Side-chain swaps in a minibinder against RsfS

The target was the ribosomal silencing factor RsfS from Nitrospirota.

Target sequence: MSVSESKAKALAVASAILDKKATDVLILHIAKLTSVADYLVIGSGDSERQARAMADHVGDVLTAQGHRPLSTEGASSAKWVVMDFGDVIVHIFQKDIREHYALERLWGDAGQIRLPEERAVKAAPPTRTATRPARTRKRV

Starting binder: SLKNLSLISLYRLFKSLNPAASRPNGKVSEEEKFEIFREELAKAPEDVDVPELFEISQRVAERVAQ

In silico complex, binder last:
Amino acid sequence: MSVSESKAKALAVASAILDKKATDVLILHIAKLTSVADYLVIGSGDSERQARAMADHVGDVLTAQGHRPLSTEGASSAKWVVMDFGDVIVHIFQKDIREHYALERLWGDAGQIRLPEERAVKAAPPTRTATRPARTRKRV
Amino acid sequence: SLKNLSLISLYRLFKSLNPAASRPNGKVSEEEKFEIFREELAKAPEDVDVPELFEISQRVAERVAQ
């Protein structure tokens, strides 16, 4: 069993939308708050076209890794696209819609990882300080 | 499209939109929450988009909190 597998999937999603120049990219750790998923990944695009490109790219990247979405919704208007990968759910917004609904504020007590736009493209190996975190998924 | 999604898949999507709708609260079971969601969804137009599903989630969260 792999707690790191869900986190790795969330990171792959975040990297995929950053490849399409997403802004305000957040990973929310929600496993302790709800049973619906382990992570939410939230990102913003400047236009309908960019939001669709982000969603398409996430789909391509995750499918190539063997992770097909359970559903993809909202893509026709591309104001708010949601992609459900089971343990990771992706929310892609146009910027004005992101600001209006402020989804991350509603999840304000979730652990947050905010990704810099430039780091995902040329990241040095992630350096986690000191020790590996003791994650809840170690029971196997 | 949301109208082509199974009710169970739609419920998962709804819960991802609003923590107040997705969290256990001790007063309302998951089965009761699902029924409240069904009732609110039935009031919506046939062609529901994600923002409208969010508005449904807010109404469900309000009912659950009572």

All structures and binding effects described here were computed rather than measured, and they may be mistaken.

1. The first mutant combined R12Y, S16N, P19W and V50E. In the parent binder, R12 formed a salt bridge with target D84 and hydrogen bonds to the target backbone at V36 and G86. S16 touched target I89, P19 target L106 and W107, and V50 target E73, W80 and V82. The takeaway was that predicted binding deteriorated sharply. No reliable pose emerged, though losing the arginine and placing an acid near target E73 were both plausible causes.

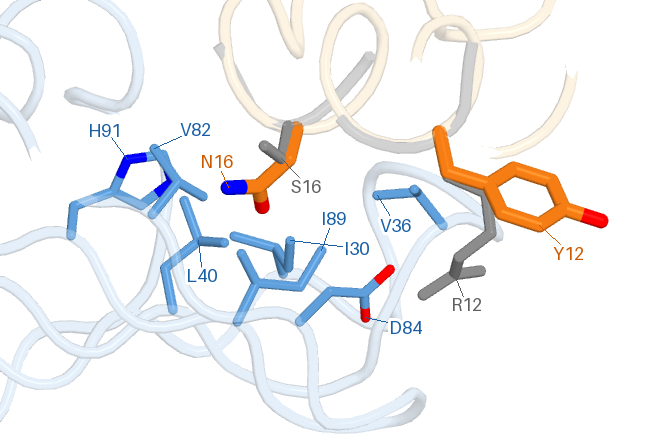
R12Y and S16N, laid onto the parent's pose near target V36, D84 and I89, with old side chains gray, new ones orange and target residues blue. Only one of the repeated predictions is pictured each time, with dashes for its possible hydrogen bonds; the description keeps to bonds found in a majority of the models.

2. The swaps were I8T, S9R, L17M and S22A. I8 and S9 had no steady contacts, L17 rested on target W80, and the S22 backbone hydrogen-bonded to target T34. All told, this mutant was predicted to bind far more strongly, and it became the parent. R9 reached target L70 and bonded to its backbone, M17 stayed on target W80, and A22 kept its bond while nestling against target T34 and W107. The added anchor and the closer loop packing may both have contributed.

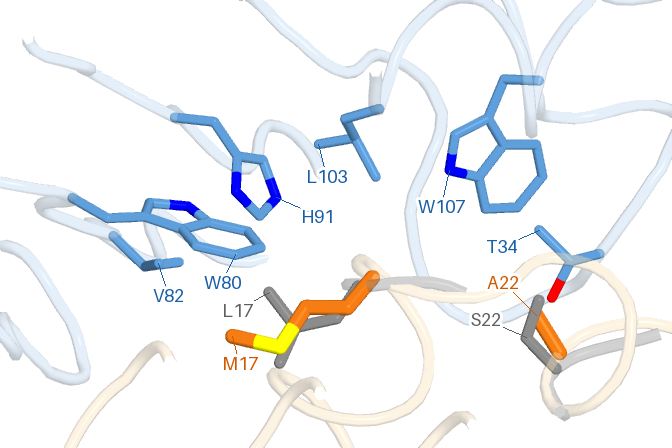
L17M and S22A beside target T34, W80 and W107.

3. M17R and F54V changed two residues that lay against target W80, with F54 also meeting target Y101 and L106. In the model, the pair left the binder much worse at binding. The mutant could not be placed with confidence. Adding a charge and removing an aromatic ring probably suited this nonpolar patch poorly.

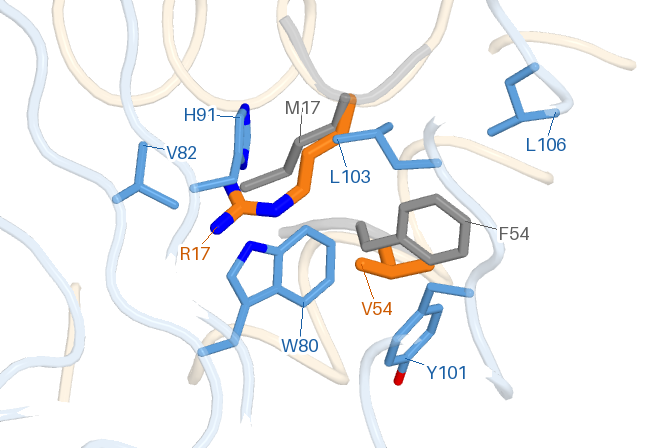
M17R and F54V near target W80, Y101 and L106.

4. E52D and V64I were conservative swaps in the third helix, at positions without lasting target contact. The upshot was improved predicted binding, and both were carried forward. Neither new residue engaged the target, but binder D49 regained a hydrogen bond to target S77 and binder P51 met target Y101. Any benefit was presumably indirect.

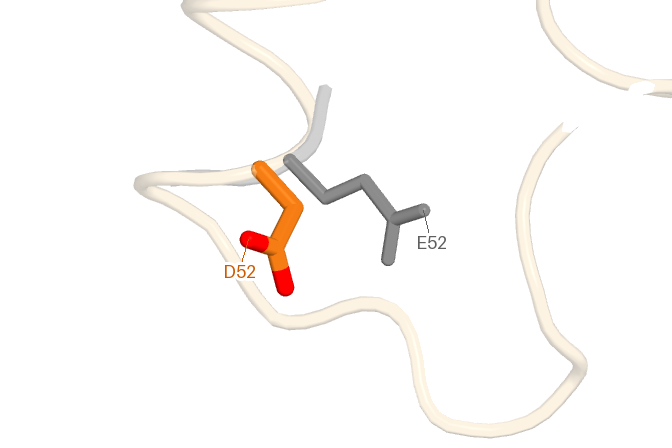
E52D, with no target residue close enough to be drawn.

5. P19Y, P24W and P51I replaced three prolines. P19 had sat against target L106 and W107, P24 had grazed target L33, and P51 had touched target Y101. Overall, the mutant was computed to bind far more weakly. Y19 traded target L106 for L33, W24 found no steady partner, and I51 added target K79. Binder R9 and A22 lost their hydrogen bonds, suggesting that the larger residues had disturbed the fit beyond their own sites.

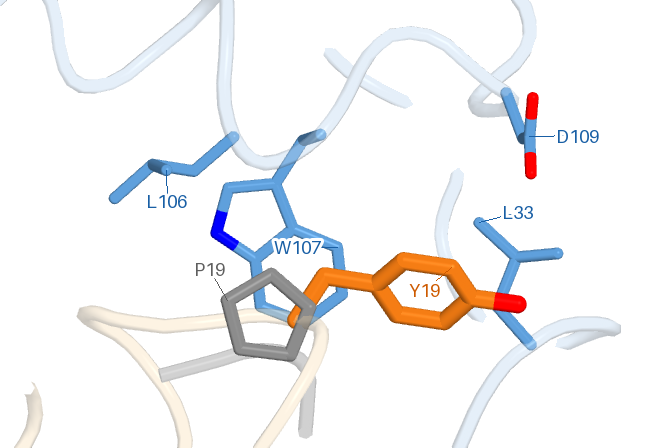
P19Y among target L33, L106, W107 and D109.

6. The next mutant carried L2A, S16P and A22M. L2 had leaned on target E73, S16 had touched target I89 and hydrogen-bonded to target H91 and W107, and A22 had fitted against target T34 and W107. The modelled binder appeared much worse at binding. A2 and M22 were disengaged, P16 lacked the bond to target H91, and binder R23 lost its salt bridge to target D109. Proline may have strained the first helix, and methionine may have been too long for the loop site.

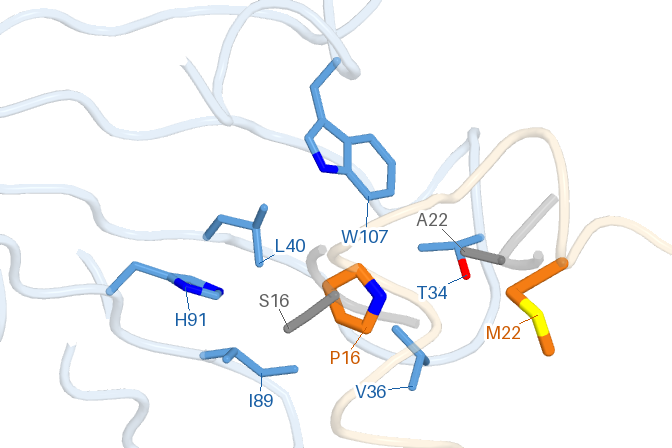
S16P and A22M near target T34, V36, H91 and W107.

7. L2N, P19W, F54M and Q58V came together. L2 had contacted target E73, while P19, F54 and, marginally, Q58 had converged on target L106. The result was a steep fall in predicted binding. W19 gained a hydrogen bond to the backbone of target L106, but M54 and V58 no longer reached that residue, and N2 only brushed target E73. Packing by binder R9 and A22 also diminished, so the new bond apparently could not repay the scattered losses.

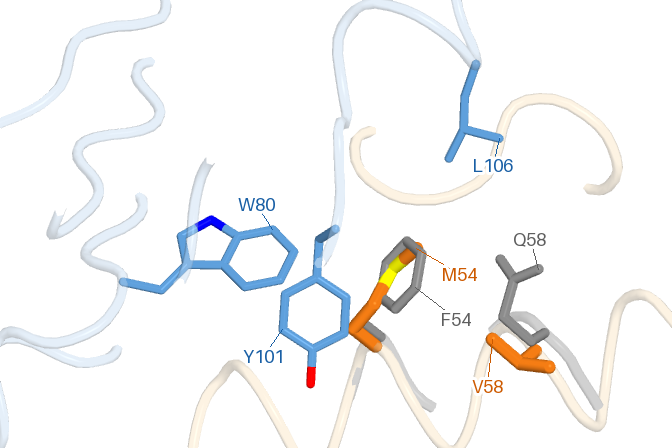
F54M and Q58V beside target W80, Y101 and L106.

8. The swaps were S16V, A22L, R23L and E55N. S16 had bonded to target H91 and W107, A22 to target T34, and R23 to target D109, while E55 had skimmed target Y101. All told, the mutant was expected to bind more weakly. V16 and L22 still touched the target but made no hydrogen bonds, L23 lost contact, and N55 remained marginal. Nonpolar bulk seemed a poor substitute for these polar links.

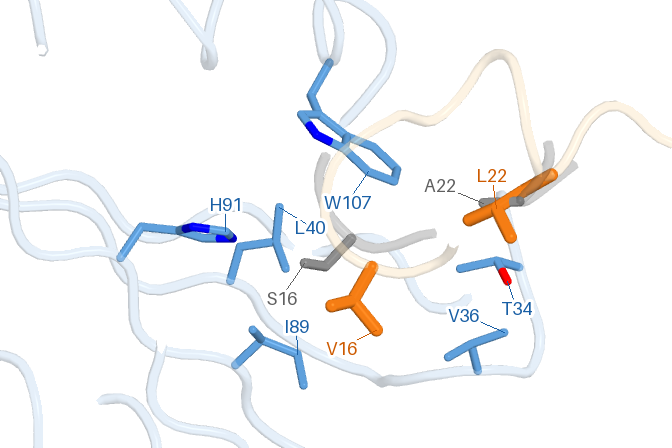
S16V and A22L near target T34, V36, I89 and H91.

9. K15L and M17E altered the first helix, where K15 had lain on target V36 and M17 on target W80. In the model, they left the binder far less able to bind. Both contacts persisted, although binder L13 parted from target D84 and binder R23 from target L33. The likeliest cost was drawing a carboxylate out of water and onto a nonpolar surface.

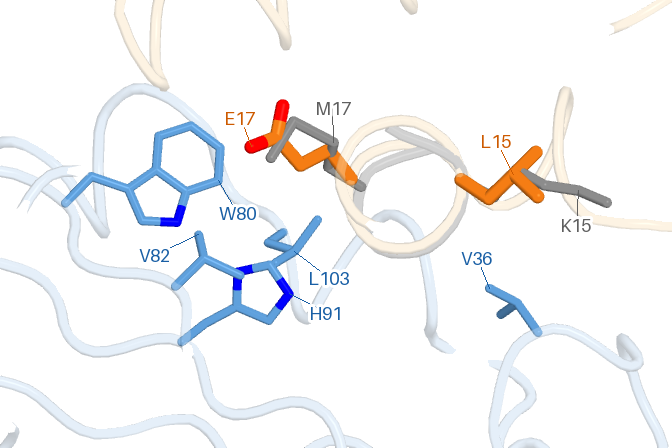
M17E and K15L with target V36, W80 and V82.

10. R12Y, S16M and R23V replaced the partners of target D84, H91 and D109, respectively. The takeaway was a large loss of predicted binding. The model settled on no dependable arrangement, so new contacts could not be assigned. Removing both arginines probably left the two target aspartates without their complementary charges.

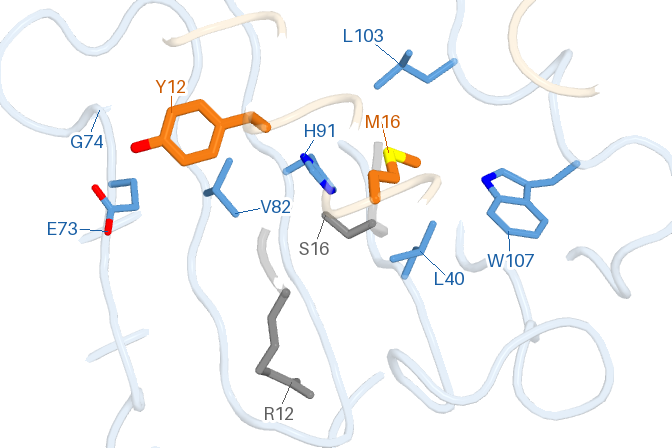
S16M and R12Y near target E73, V82, H91 and W107.

11. This mutant combined L13Y, M17D and E55Q. L13 had rested against target E73 and D84, M17 against target W80, and E55 only lightly against target Y101. Taken together, the swaps were predicted to weaken binding greatly. The pose was again uncertain. An acid at position 17 was a suspect, as in mutant 9, though tyrosine might also have crowded position 13.

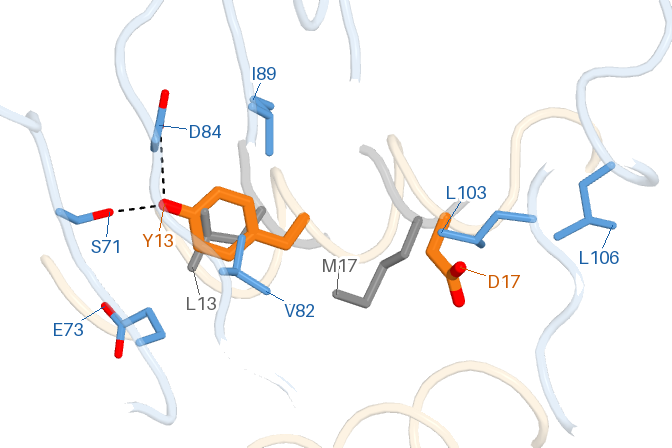
L13Y and M17D near target E73, V82, D84 and L103.

12. K15L returned, now with F34E. K15 had touched target V36, whereas F34, in the second helix, had no steady partner. The modelled binder appeared no better or worse at binding, and the parent was retained. L15 kept the contact and E34 made none. Since leucine seemed tolerated and binder L13 again left target D84, M17E became the more probable cause of the decline in mutant 9.

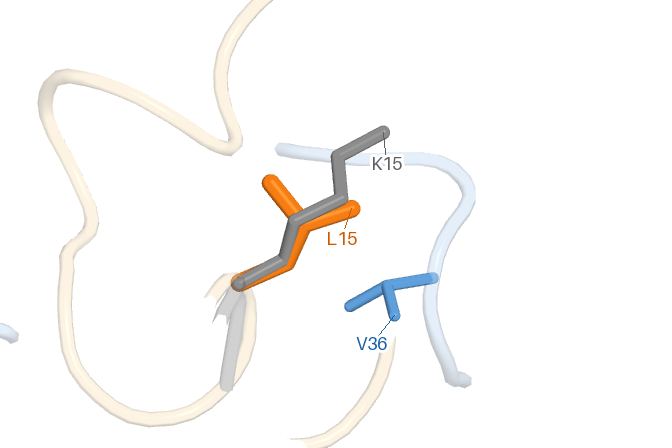
K15L beside target V36.

13. The swaps were P19S, R23Q, P24L and F54Y. P19 and F54 had shared target L106, R23 had paired with target D109, and P24 had brushed target L33. The upshot was that computed binding deteriorated severely. S19 bonded to the backbone of target L106, but neither it nor Y54 packed against that leucine. Q23 formed no salt bridge, and L24 stayed peripheral. As in mutant 7, a new hydrogen bond seemed insufficient to offset the lost contacts.

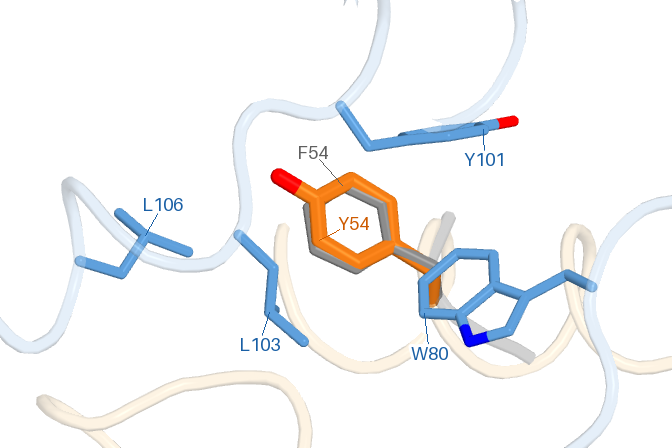
F54Y among target W80, Y101, L103 and L106.

14. K15L was next joined by F14A and A21V. Of the old residues, only K15 had steadily touched the target, at V36. On balance, the mutant was predicted to bind more strongly, and it became the parent. L15 held that contact, while A14 and V21 made none. Binder L13 regained target V82, and binder P51 left target Y101. These small shifts did not clearly explain the gain.

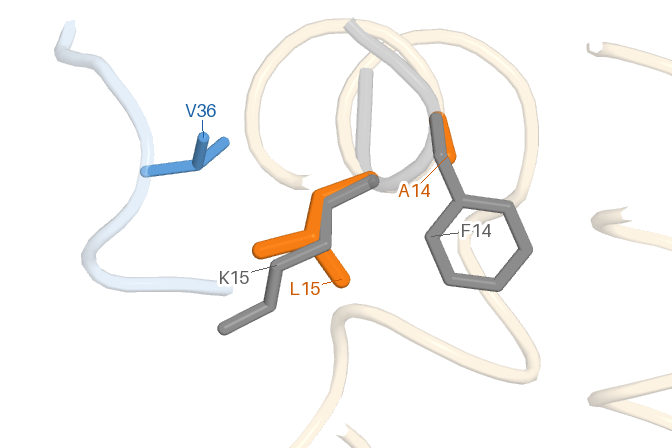
K15L and F14A with target V36.

15. R9K, S16A, A22V and D49E were all chemically modest swaps. R9 had bonded to the backbone of target L70, S16 to target H91 and W107, and A22 to target T34, while D49 had skirted target G74 and S77. In the model, the binder emerged much worse at binding. K9 and E49 lost contact, and A16 and V22 kept some packing without their hydrogen bonds. Those bonds probably depended on a reach and fit that similar residues did not reproduce.

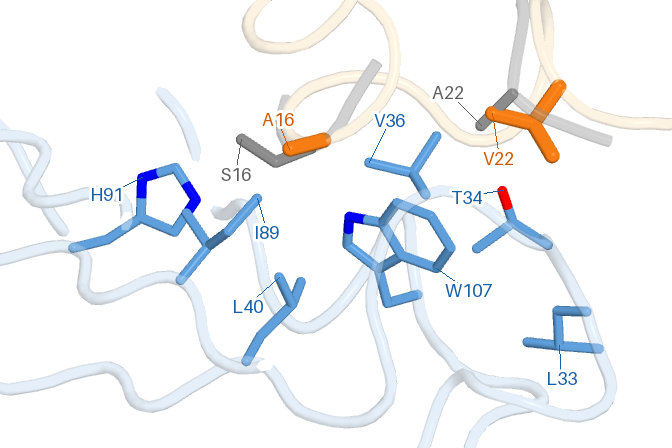
S16A and A22V near target T34, I89, H91 and W107.

16. The mutant carried R12V, L15F, A22Y and F54M. R12 had bridged to target D84 and shared target V36 with L15, A22 had held target T34, and F54 had spanned target W80, Y101 and L106. The result was a decline in predicted binding. V12 lost the arginine's polar bonds, Y22 disengaged, and M54 missed target L106. However, F15 spread over target T34, V36 and W107, and binder R9 exchanged its backbone bond for a salt bridge with target D84, which may have cushioned the loss.

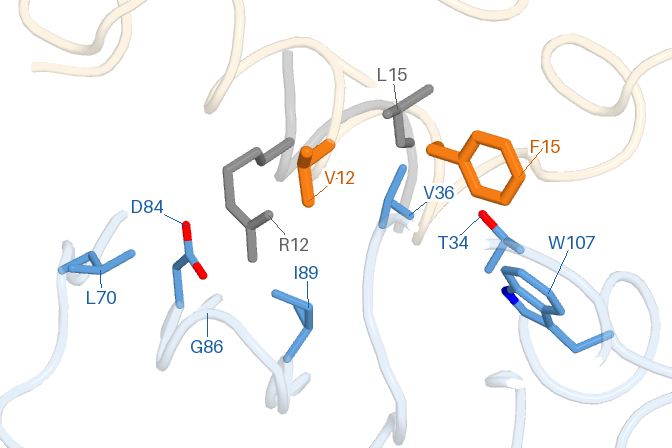
R12V and L15F among target T34, V36, D84 and W107.

17. The swaps were L13K, N18D, D49N and F54V. L13 had lain on target E73 and V82, and F54 on target W80, Y101 and L106, while N18 and D49 had made only glancing contacts. All told, the mutant was predicted to bind far more weakly. K13 gained a salt bridge with target E73 and a hydrogen bond to target S71, but V54 fell short of target L106, and D18 and N49 lost touch. Partly burying a lysine and giving up the phenyl ring may have outweighed the new bonds.

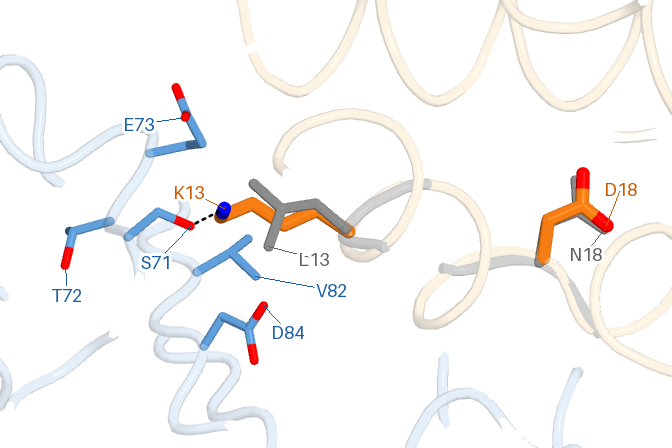
L13K and N18D near target S71, E73 and V82.

The best design was mutant 14, which was predicted to bind far better than the starting binder. It carried I8T, S9R, F14A, K15L, L17M, A21V, S22A, E52D and V64I.

Final binder: SLKNLSLTRLYRLALSMNPAVARPNGKVSEEEKFEIFREELAKAPEDVDVPDLFEISQRVAERIAQ

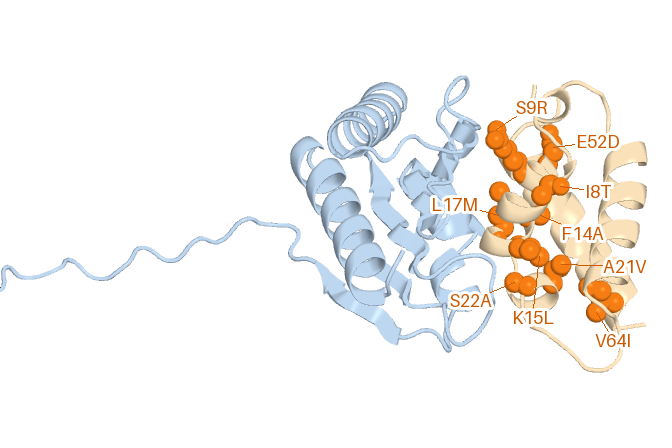
The whole final complex, with the target pale blue, the binder pale orange and side chains that differ from the start as orange spheres.

The predictions favored a nonpolar center held by precise polar anchors. At the center, binder M17, V50 and F54 covered target W80, P19 and F54 enclosed target L106, and L13 lay on target V82. Of the residues tried at position 54, only phenylalanine was seen to pack against target L106. Among the anchors, arginine was preferred at binder positions 9, 12 and 23, facing the target's L70 backbone, D84 and D109. Small residues suited the remaining sites, with serine at 16 bonding to target H91 and alanine at 22 letting the loop backbone bond to target T34. Position 15 accepted lysine or leucine against target V36.

Because the swaps always came in groups, each preference remained an inference. The predictions disfavored mutants with a charge at 17, lysine or tyrosine at 13, a bulkier residue at 22, or any tested replacement for S16, P19, F54 or the anchoring arginines, even when new bonds appeared in exchange.